Student: The target is the ASCH domain-containing protein from Nonomuraea, and the binder is a nanobody. These are the two sequences we start from.
Target sequence: MLKAVTIWQPWSWAVAADLKPVENRTRATRHRGEIAIHAGKHWDEIGACDWRVMEAARSEMPLTADDPRFVFGAIIAVAELVDVTRDGPAPWAEPGQVHWLLAGVRPLADPVPCRGWQNVWDVPPDVEVVVRAQLDRKVRT
Starting nanobody: DVQLVESGGGLVQPGGSLRLSCAASESISSYKFMAWYRQGPGEQRELVAVIASDGTTKYADSVKGRFTISRDNAKNMVYLLMSNLRPEDTAVYYCNRGSRPPWGQGTQVTVSS

Structure prediction before any mutation:
Amino acid sequence: MLKAVTIWQPWSWAVAADLKPVENRTRATRHRGEIAIHAGKHWDEIGACDWRVMEAARSEMPLTADDPRFVFGAIIAVAELVDVTRDGPAPWAEPGQVHWLLAGVRPLADPVPCRGWQNVWDVPPDVEVVVRAQLDRKVRT
Amino acid sequence: DVQLVESGGGLVQPGGSLRLSCAASESISSYKFMAWYRQGPGEQRELVAVIASDGTTKYADSVKGRFTISRDNAKNMVYLLMSNLRPEDTAVYYCNRGSRPPWGQGTQVTVSS
């Protein structure tokens, strides 16, 4: 059963682009291994103006939600949750938060629309089938 | 590292006005933008206003029409003019460019009923 986590844009874009290997949370999770990256519907203005996100996006100005690189309300990638720590690497790890370390990012060519939930949640079976079909195409090359 | 010193906060009645100042330790003329942020008690820091080097401004919906951000490159200063203040504007106010450490100490604004 595929697990997922919801991350607001533009942060989820940075994760899916394999540029941000740390997800900052207030809570730990026991889940390890495969995790879908779900882009929530909310646009986070702090992220849009964050120097690390702006450098990753190669932008000299704050980002805007109408930029076509940002997808909302969809699973946009699958990654591996390799560890949960308070010692995550700079510059992405926020002091005083829990750092979910992500690796092995596999962006989806066709994001899969899906409602999000709080915390780590189970991807609905019909959505998981569509996600895995895309991942299988990349592996079979 | 740039150091940022915020000032101009204080206690003010609802409907009042304050002008916040941000002094930077190095020239801001090459910065593409500067911004003001605020953090209320027990809340996460939020973006209040942005001013770009070309003078373009953007504001959070909660402060549009009441706050004005400006910059003076010659004096190496960024300002936030706050008018028609409300209790919900109570926060510590910070200037920064893109949440880049180190943050300044901030300046407390308290709007008491």
């Amino acid at each position: 059963m595929l697990k997922a986590v919801t991350i607001w844009q533009p942060w989820s874009w940075a994760v899916a682009a394999d540029l941000k290997p740390v997800e900052n949370r207030t809570r730990a999770t026991r889940h390890r291994g495969e995790i879908a990256i779900h882009a929530g519907k909310h646009w986070d203005e702090i992220g849009a103006c964050d120097w690390r996100v702006m450098e990753a996006a190669r932008s000299e100005m704050p980002l805007t939600a109408d930029d076509p690189r940002f997808v909302f309300g969809a699973i946009i990638a699958v990654a591996e949750l390799v560890d949960v720590t308070r010692d995550g690497p700079a510059p992405w790890a926020e002091p005083g938060q829990v750092h979910w370390l992500l690796a092995g990012v596999r962006p989806l060519a066709d994001p899969v629309p899906c409602r999000g939930w709080q915390n780590v949640w189970d991807v609905p079976p019909d959505v998981e089938v569509v996600v895995r079909a895309q991942l299988d195409r990349k592996v079979r090359t | 590292d740039v150091q940022l010193v915020e000032s101009g906060g204080g206690l003010v009645q609802p409907g009042g006005s304050l002008r916040l100042s941000c002094a930077a330790s190095e020239s801001i003329s090459s910065y593409k933008f500067m911004a003001w942020y605020r953090q209320g008690p027990g809340e996460q820091r939020e973006l209040v206003a942005v001013i770009a080097s070309d003078g373009t401004t953007k504001y959070a919906d909660s402060v549009k029409g009441r706050f004005t951000i400006s910059r003076d490159n010659a004096k190496n200063m960024v300002y936030l003019l706050m008018s028609n203040l409300r209790p919900e504007d109570t926060a510590v106010y910070y200037c920064n460019r893109g949440s880049r450490p180190p943050w300044g100490q901030g300046t407390q604004v308290t709007v008491s009923s």
Where do they meet?

Tutor: On the target, the site combines helix residues Trp11, Glu45, Ile46, Cys49, Trp51, Arg52 and Met54 with loop residues Trp43, Asp50, Ser59, Glu60, Met61 and Pro62. It is largely greasy, with acidic spots. Nanobody residues are counted straight along the chain, not in an antibody scheme. Nothing here has been measured in a lab: the structures are computed, and each effect is called from a structure prediction model's own score for the interface.

Student: First, S99K in CDR3. What does Ser99 do beforehand?

Tutor: The binder's Ser99 makes only light contact with the target's Ile46, Asp50 and Trp51. With Lys99, predicted affinity decreases sharply, so the starting design remains the incumbent. The model cannot settle where the new side chain goes. A positive charge near Asp50 sounds attractive, so charge alone doesn't account for this, and the contacts offer no other reason.

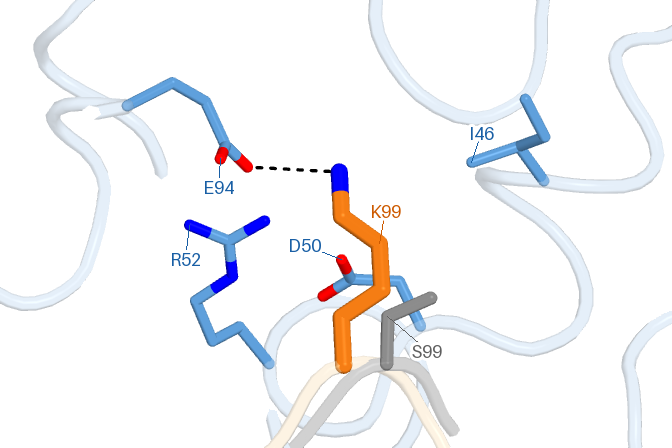
Close-up of S99K, with the old side chain gray, the new one orange, and the target's Ile46, Asp50, Arg52 and Glu94 blue. These views use one predicted model apiece and draw its polar contacts as dashes; the description keeps to bonds found in a majority of the models.

Student: Next, a double variant in the same loop: G98F + P101L.

Tutor: Binder Gly98 shares a backbone-to-backbone hydrogen bond with the target's Trp51, and Pro101 lightly touches that same Trp. The pair is strongly disfavored by the calculation, and the incumbent stands. Neither Phe98 nor Leu101 gets a reliable placement. Added bulk may disturb the loop, but the variant can't say which mutation is responsible.

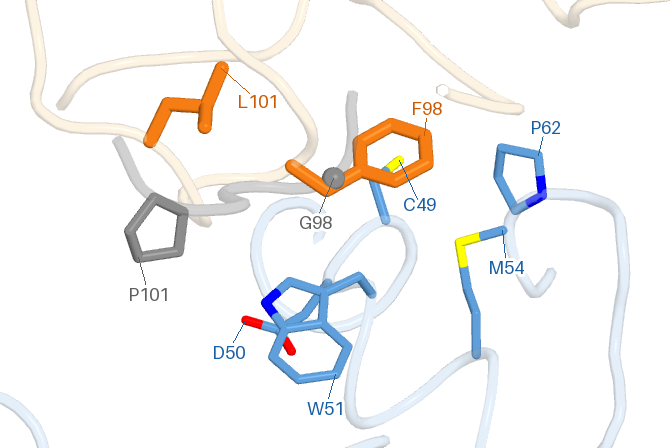
Close-up of G98F + P101L, with the target's Cys49, Asp50, Trp51, Met54 and Pro62.

Student: Now CDR1, with F33V. Phe33 seems well placed for a greasy site.

Tutor: It rests against the target's Cys49, Met54 and Pro62. The predicted effect of F33V is positive, and Val33 is carried forward in a new incumbent. Val33 touches the same three residues. Binder Lys32 also gains contact with Met54 and a side-chain hydrogen bond to the backbone of Ser59, while Arg100 loses its salt bridge with the target's Glu55. Probably a smaller nonpolar side chain is enough here.

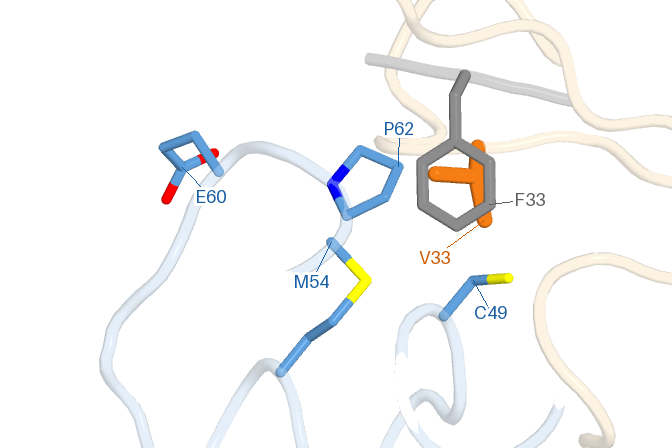
Close-up of F33V, with the target's Cys49, Met54, Glu60 and Pro62.

Student: On that incumbent, G98Q swaps the glycine for a polar side chain.

Tutor: Gly98 still has its backbone hydrogen bond with the target's Trp51. With Gln98, predicted affinity is much lower, and the mutation is dropped. Yet the hydrogen bond survives, and Gln98 adds contact with Cys49 and Trp51. The losses are elsewhere: binder Lys32 lets go of Met54 and Ser59, and Leu47 of Cys49. Perhaps the new side chain costs more around it than it earns.

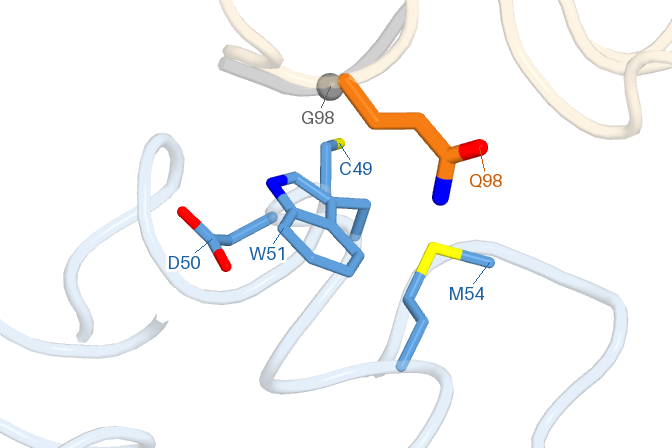
Close-up of G98Q, with the target's Cys49, Asp50, Trp51 and Met54.

Student: And G98L, greasy rather than polar?

Tutor: The same backbone hydrogen bond with the target's Trp51 is at stake. This variant ranks far worse in the prediction, so Gly98 stays. Leu98 has no dependable position in the model, which leaves no contacts to explain the drop.

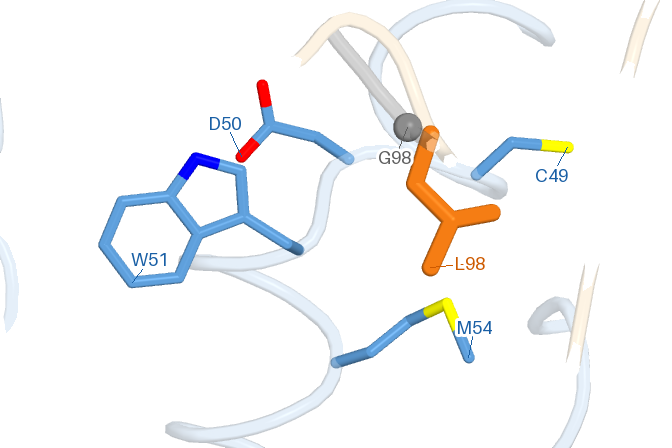
Close-up of G98L, with the target's Cys49, Asp50, Trp51 and Met54.

Student: K32T + V33H changes two CDR1 neighbors at once. What do they hold?

Tutor: Binder Lys32 forms a salt bridge with the target's Glu60, touches Met54, and hydrogen-bonds to the backbone of Ser59. Val33 lies against Cys49, Met54 and Pro62. Together the mutations bring a large predicted loss of affinity, and the incumbent is unchanged. Neither new side chain is placed with confidence. Thr has no charge to pair with Glu60, and His is more polar than Val beside a greasy patch; either could matter, and the variant doesn't separate them.

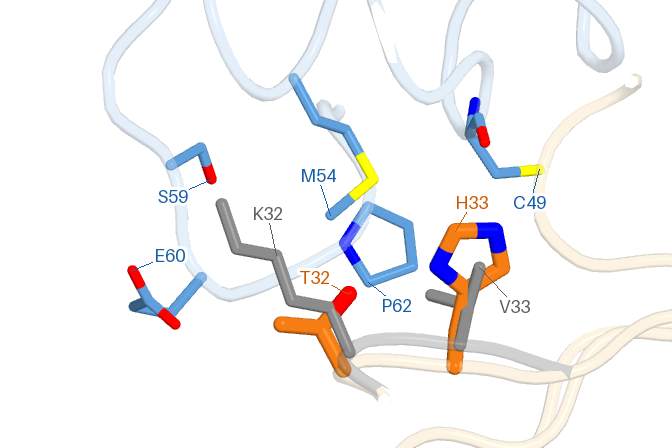
Close-up of K32T + V33H, laid onto the earlier design's pose, with the target's Cys49, Met54, Ser59, Glu60 and Pro62.

Student: Back to position 99 with S99T, which keeps the hydroxyl and adds a methyl.

Tutor: Ser99 still only grazes the target's Ile46, Asp50 and Trp51. The calculation strongly disfavors Thr99, and Ser99 is kept. Small as the change is, the model loses confidence in where the residue sits, and the contacts don't show why.

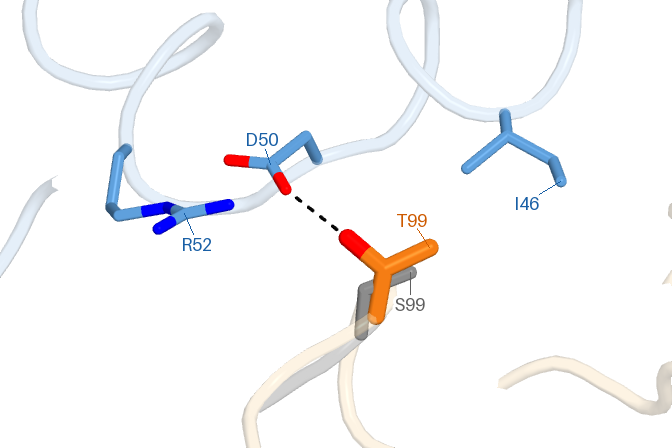
Close-up of S99T, with the target's Ile46, Asp50 and Arg52.

Student: What about S99N, with an amide in place of the hydroxyl?

Tutor: The starting point is the same light touch on the target's Ile46, Asp50 and Trp51. This time predicted affinity increases, and Asn99 joins Val33 in the incumbent. Asn99 lies against Ile46 and Asp50 and hydrogen-bonds to Asp50. Binder Tyr37 regains Ile46 and Thr56 reaches Met61, though Leu47 gives up Cys49. A likely reason is that the amide suits an acidic, polar partner.

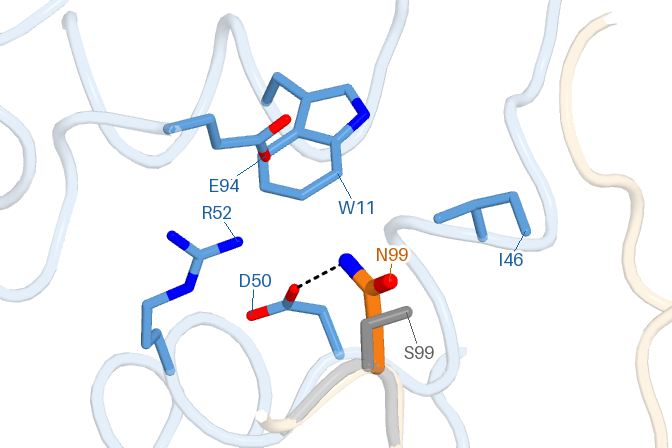
Close-up of S99N, with the target's Trp11, Ile46, Asp50, Arg52 and Glu94.

Student: D54N + G98K removes a negative charge in CDR2 and adds a positive one in CDR3.

Tutor: Binder Asp54 sits against the target's Met61, and Gly98 keeps its backbone hydrogen bond with Trp51. The pair ranks worse in the prediction, and neither mutation is kept. Asn54 has a weaker hold on Met61. Lys98 retains the hydrogen bond and adds contact with Trp51 and Met54, but binder Lys32 loses Met54 and Ser59, and Val33 loses Met54. Those CDR1 losses may outweigh the gain; the two mutations can't be judged separately.

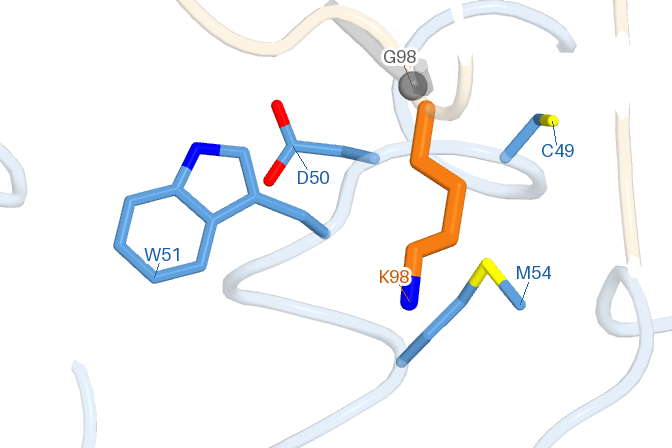
Close-up of the G98K part of the variant, with the target's Cys49, Asp50, Trp51 and Met54.

Student: Another pair: V50Y + G98E. One adds an aromatic ring, the other a negative charge.

Tutor: Binder Val50 touches the target's Cys49 and Pro62; Gly98 has its usual hydrogen bond with Trp51. The predicted effect is positive, so Tyr50 and Glu98 both enter the incumbent. Tyr50 meets the same two residues, and Glu98 keeps the hydrogen bond while adding side-chain contact with Trp51. Binder Leu47 now reaches Ile46 and Cys49, and Thr56 slips off Met61. The larger side chains may simply cover more surface, but the credit is shared.

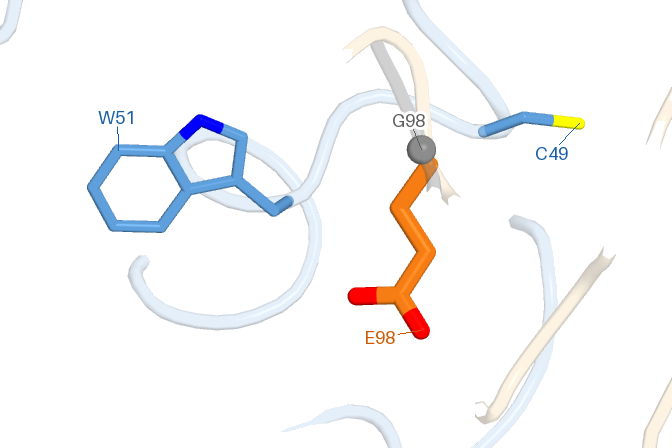
Close-up of the G98E part of the variant, with the target's Cys49 and Trp51.

Student: Then Y50K tests position 50 alone. Could Lys find an acid there?

Tutor: Tyr50 rests on the target's Cys49 and Pro62. Lys50 does find one, forming a salt bridge with Glu45, yet predicted affinity falls steeply and Tyr50 stays. The contacts with Cys49 and Pro62 are gone, and binder Leu47 loses Cys49 too. One charge pair apparently doesn't repay the lost greasy contact.

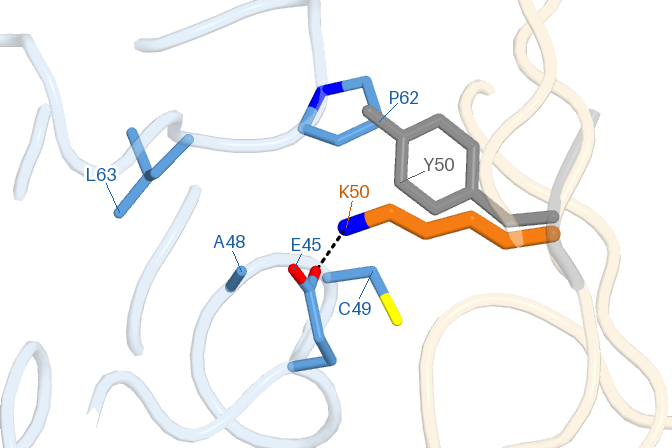
Close-up of Y50K, with the target's Glu45, Ala48, Cys49, Pro62 and Leu63.

Student: E98I trades the charge for a branched greasy side chain.

Tutor: Glu98 contacts the target's Trp51 through both its side chain and its backbone hydrogen bond. Ile98 ranks far worse by the model's reckoning, and Glu98 remains. Locally it looks richer, keeping the hydrogen bond and touching Cys49, Trp51 and Met54. But binder Lys32 loses Met54, Val33 loses Cys49 and Leu47 loses Ile46, so the damage may lie in the surroundings.

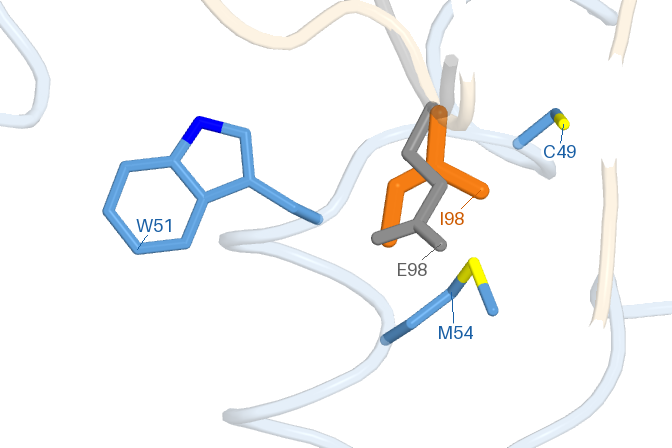
Close-up of E98I, with the target's Cys49, Trp51 and Met54.

Student: T56A, in CDR2, trims a side chain to almost nothing.

Tutor: Binder Thr56 has only a faint contact with the target's Met61. Predicted affinity is essentially unchanged, and the incumbent keeps Thr56. Ala56 has no steady contact with the target, which fits: there was little to lose.

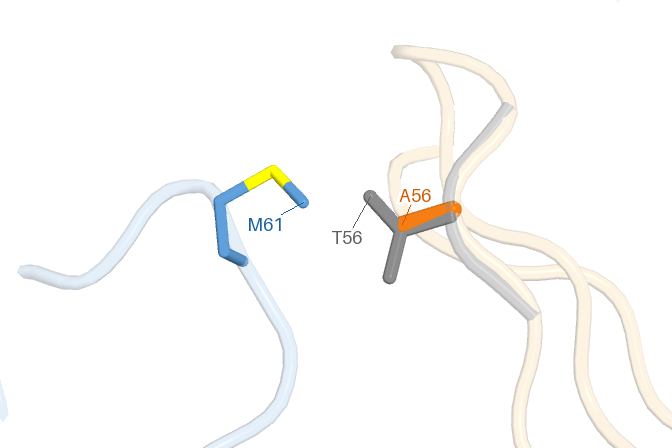
Close-up of T56A, with the target's Met61.

Student: K32R keeps the positive charge. Does the shape matter?

Tutor: Lys32 touches the target's Met54 and Glu60 and forms a salt bridge with Glu60. The calculation is neutral on Arg32, so Lys32 stays. Arg32 reproduces all of those contacts, though binder Ala52 loses Pro62. Either positive side chain seems able to answer Glu60.

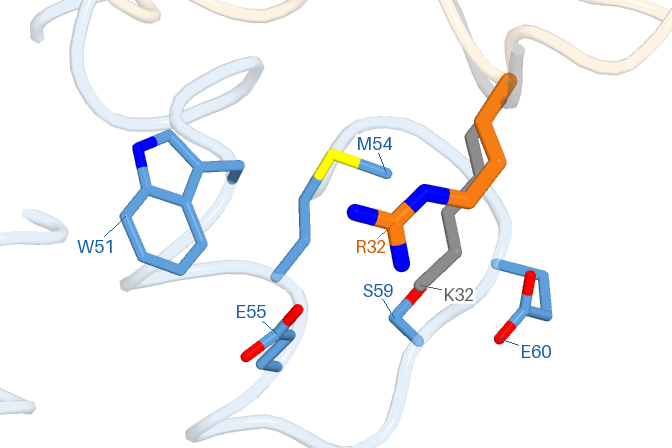
Close-up of K32R, with the target's Trp51, Met54, Glu55, Ser59 and Glu60.

Student: And E98G + R100Y?

Tutor: Both binder residues lie against the target's Trp51, Glu98 with its backbone hydrogen bond as well. Predicted affinity is lower for the pair, and the incumbent holds. Gly98 keeps the hydrogen bond but not the side-chain contact, while Tyr100 still touches Trp51. Binder Leu47 and Asn99 both lose Ile46. Less contact overall may explain the drop, without telling us which mutation drives it.

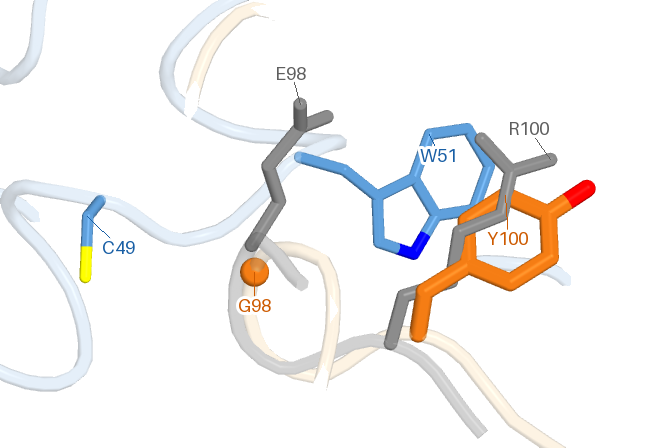
Close-up of E98G + R100Y, with the target's Cys49 and Trp51.

Student: So which design ends up best?

Tutor: The incumbent carrying F33V, V50Y, G98E and S99N, which ranks far better than the start in the prediction.
Final nanobody: DVQLVESGGGLVQPGGSLRLSCAASESISSYKVMAWYRQGPGEQRELVAYIASDGTTKYADSVKGRFTISRDNAKNMVYLLMSNLRPEDTAVYYCNRENRPPWGQGTQVTVSS

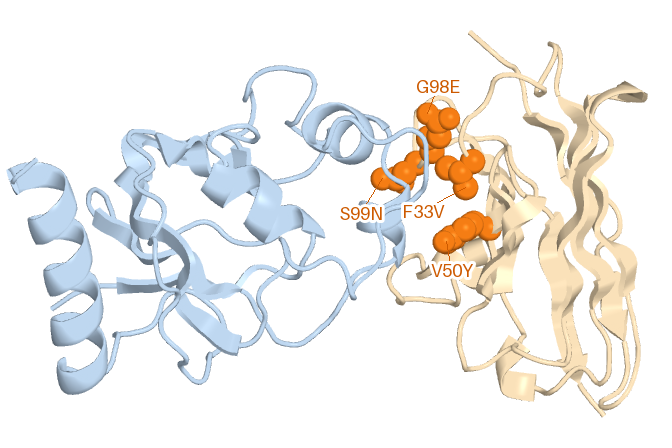
The whole final complex, target pale blue and binder pale orange, with the side chains that differ from the start as orange spheres.

Student: What does this target want from a binder, then?

Tutor: The predictions favor greasy contact with a few well-placed polar partners. At binder position 33, compact, nonpolar Val is preferred to Phe against Cys49 and Pro62. At 50, Tyr is far better than Lys, though its edge over Val was never isolated. Position 32 wants a positive charge for Glu60, and Lys or Arg will do. At 99, Asn suits Asp50, while Lys and Thr are best avoided.

Position 98 is the touchy one. Its backbone hydrogen bond with Trp51 recurs throughout, but keeping it isn't enough: Gln and Ile keep it and still rank far worse, and Leu fails as well. Glu is the choice that advanced, though only alongside Tyr50. Arg100 adds contact with Trp51, and Lys58 pairs with Glu45 in the final model, but neither was tested alone. Position 56 matters little. Above all, a new contact isn't worth having if its neighbors lose theirs.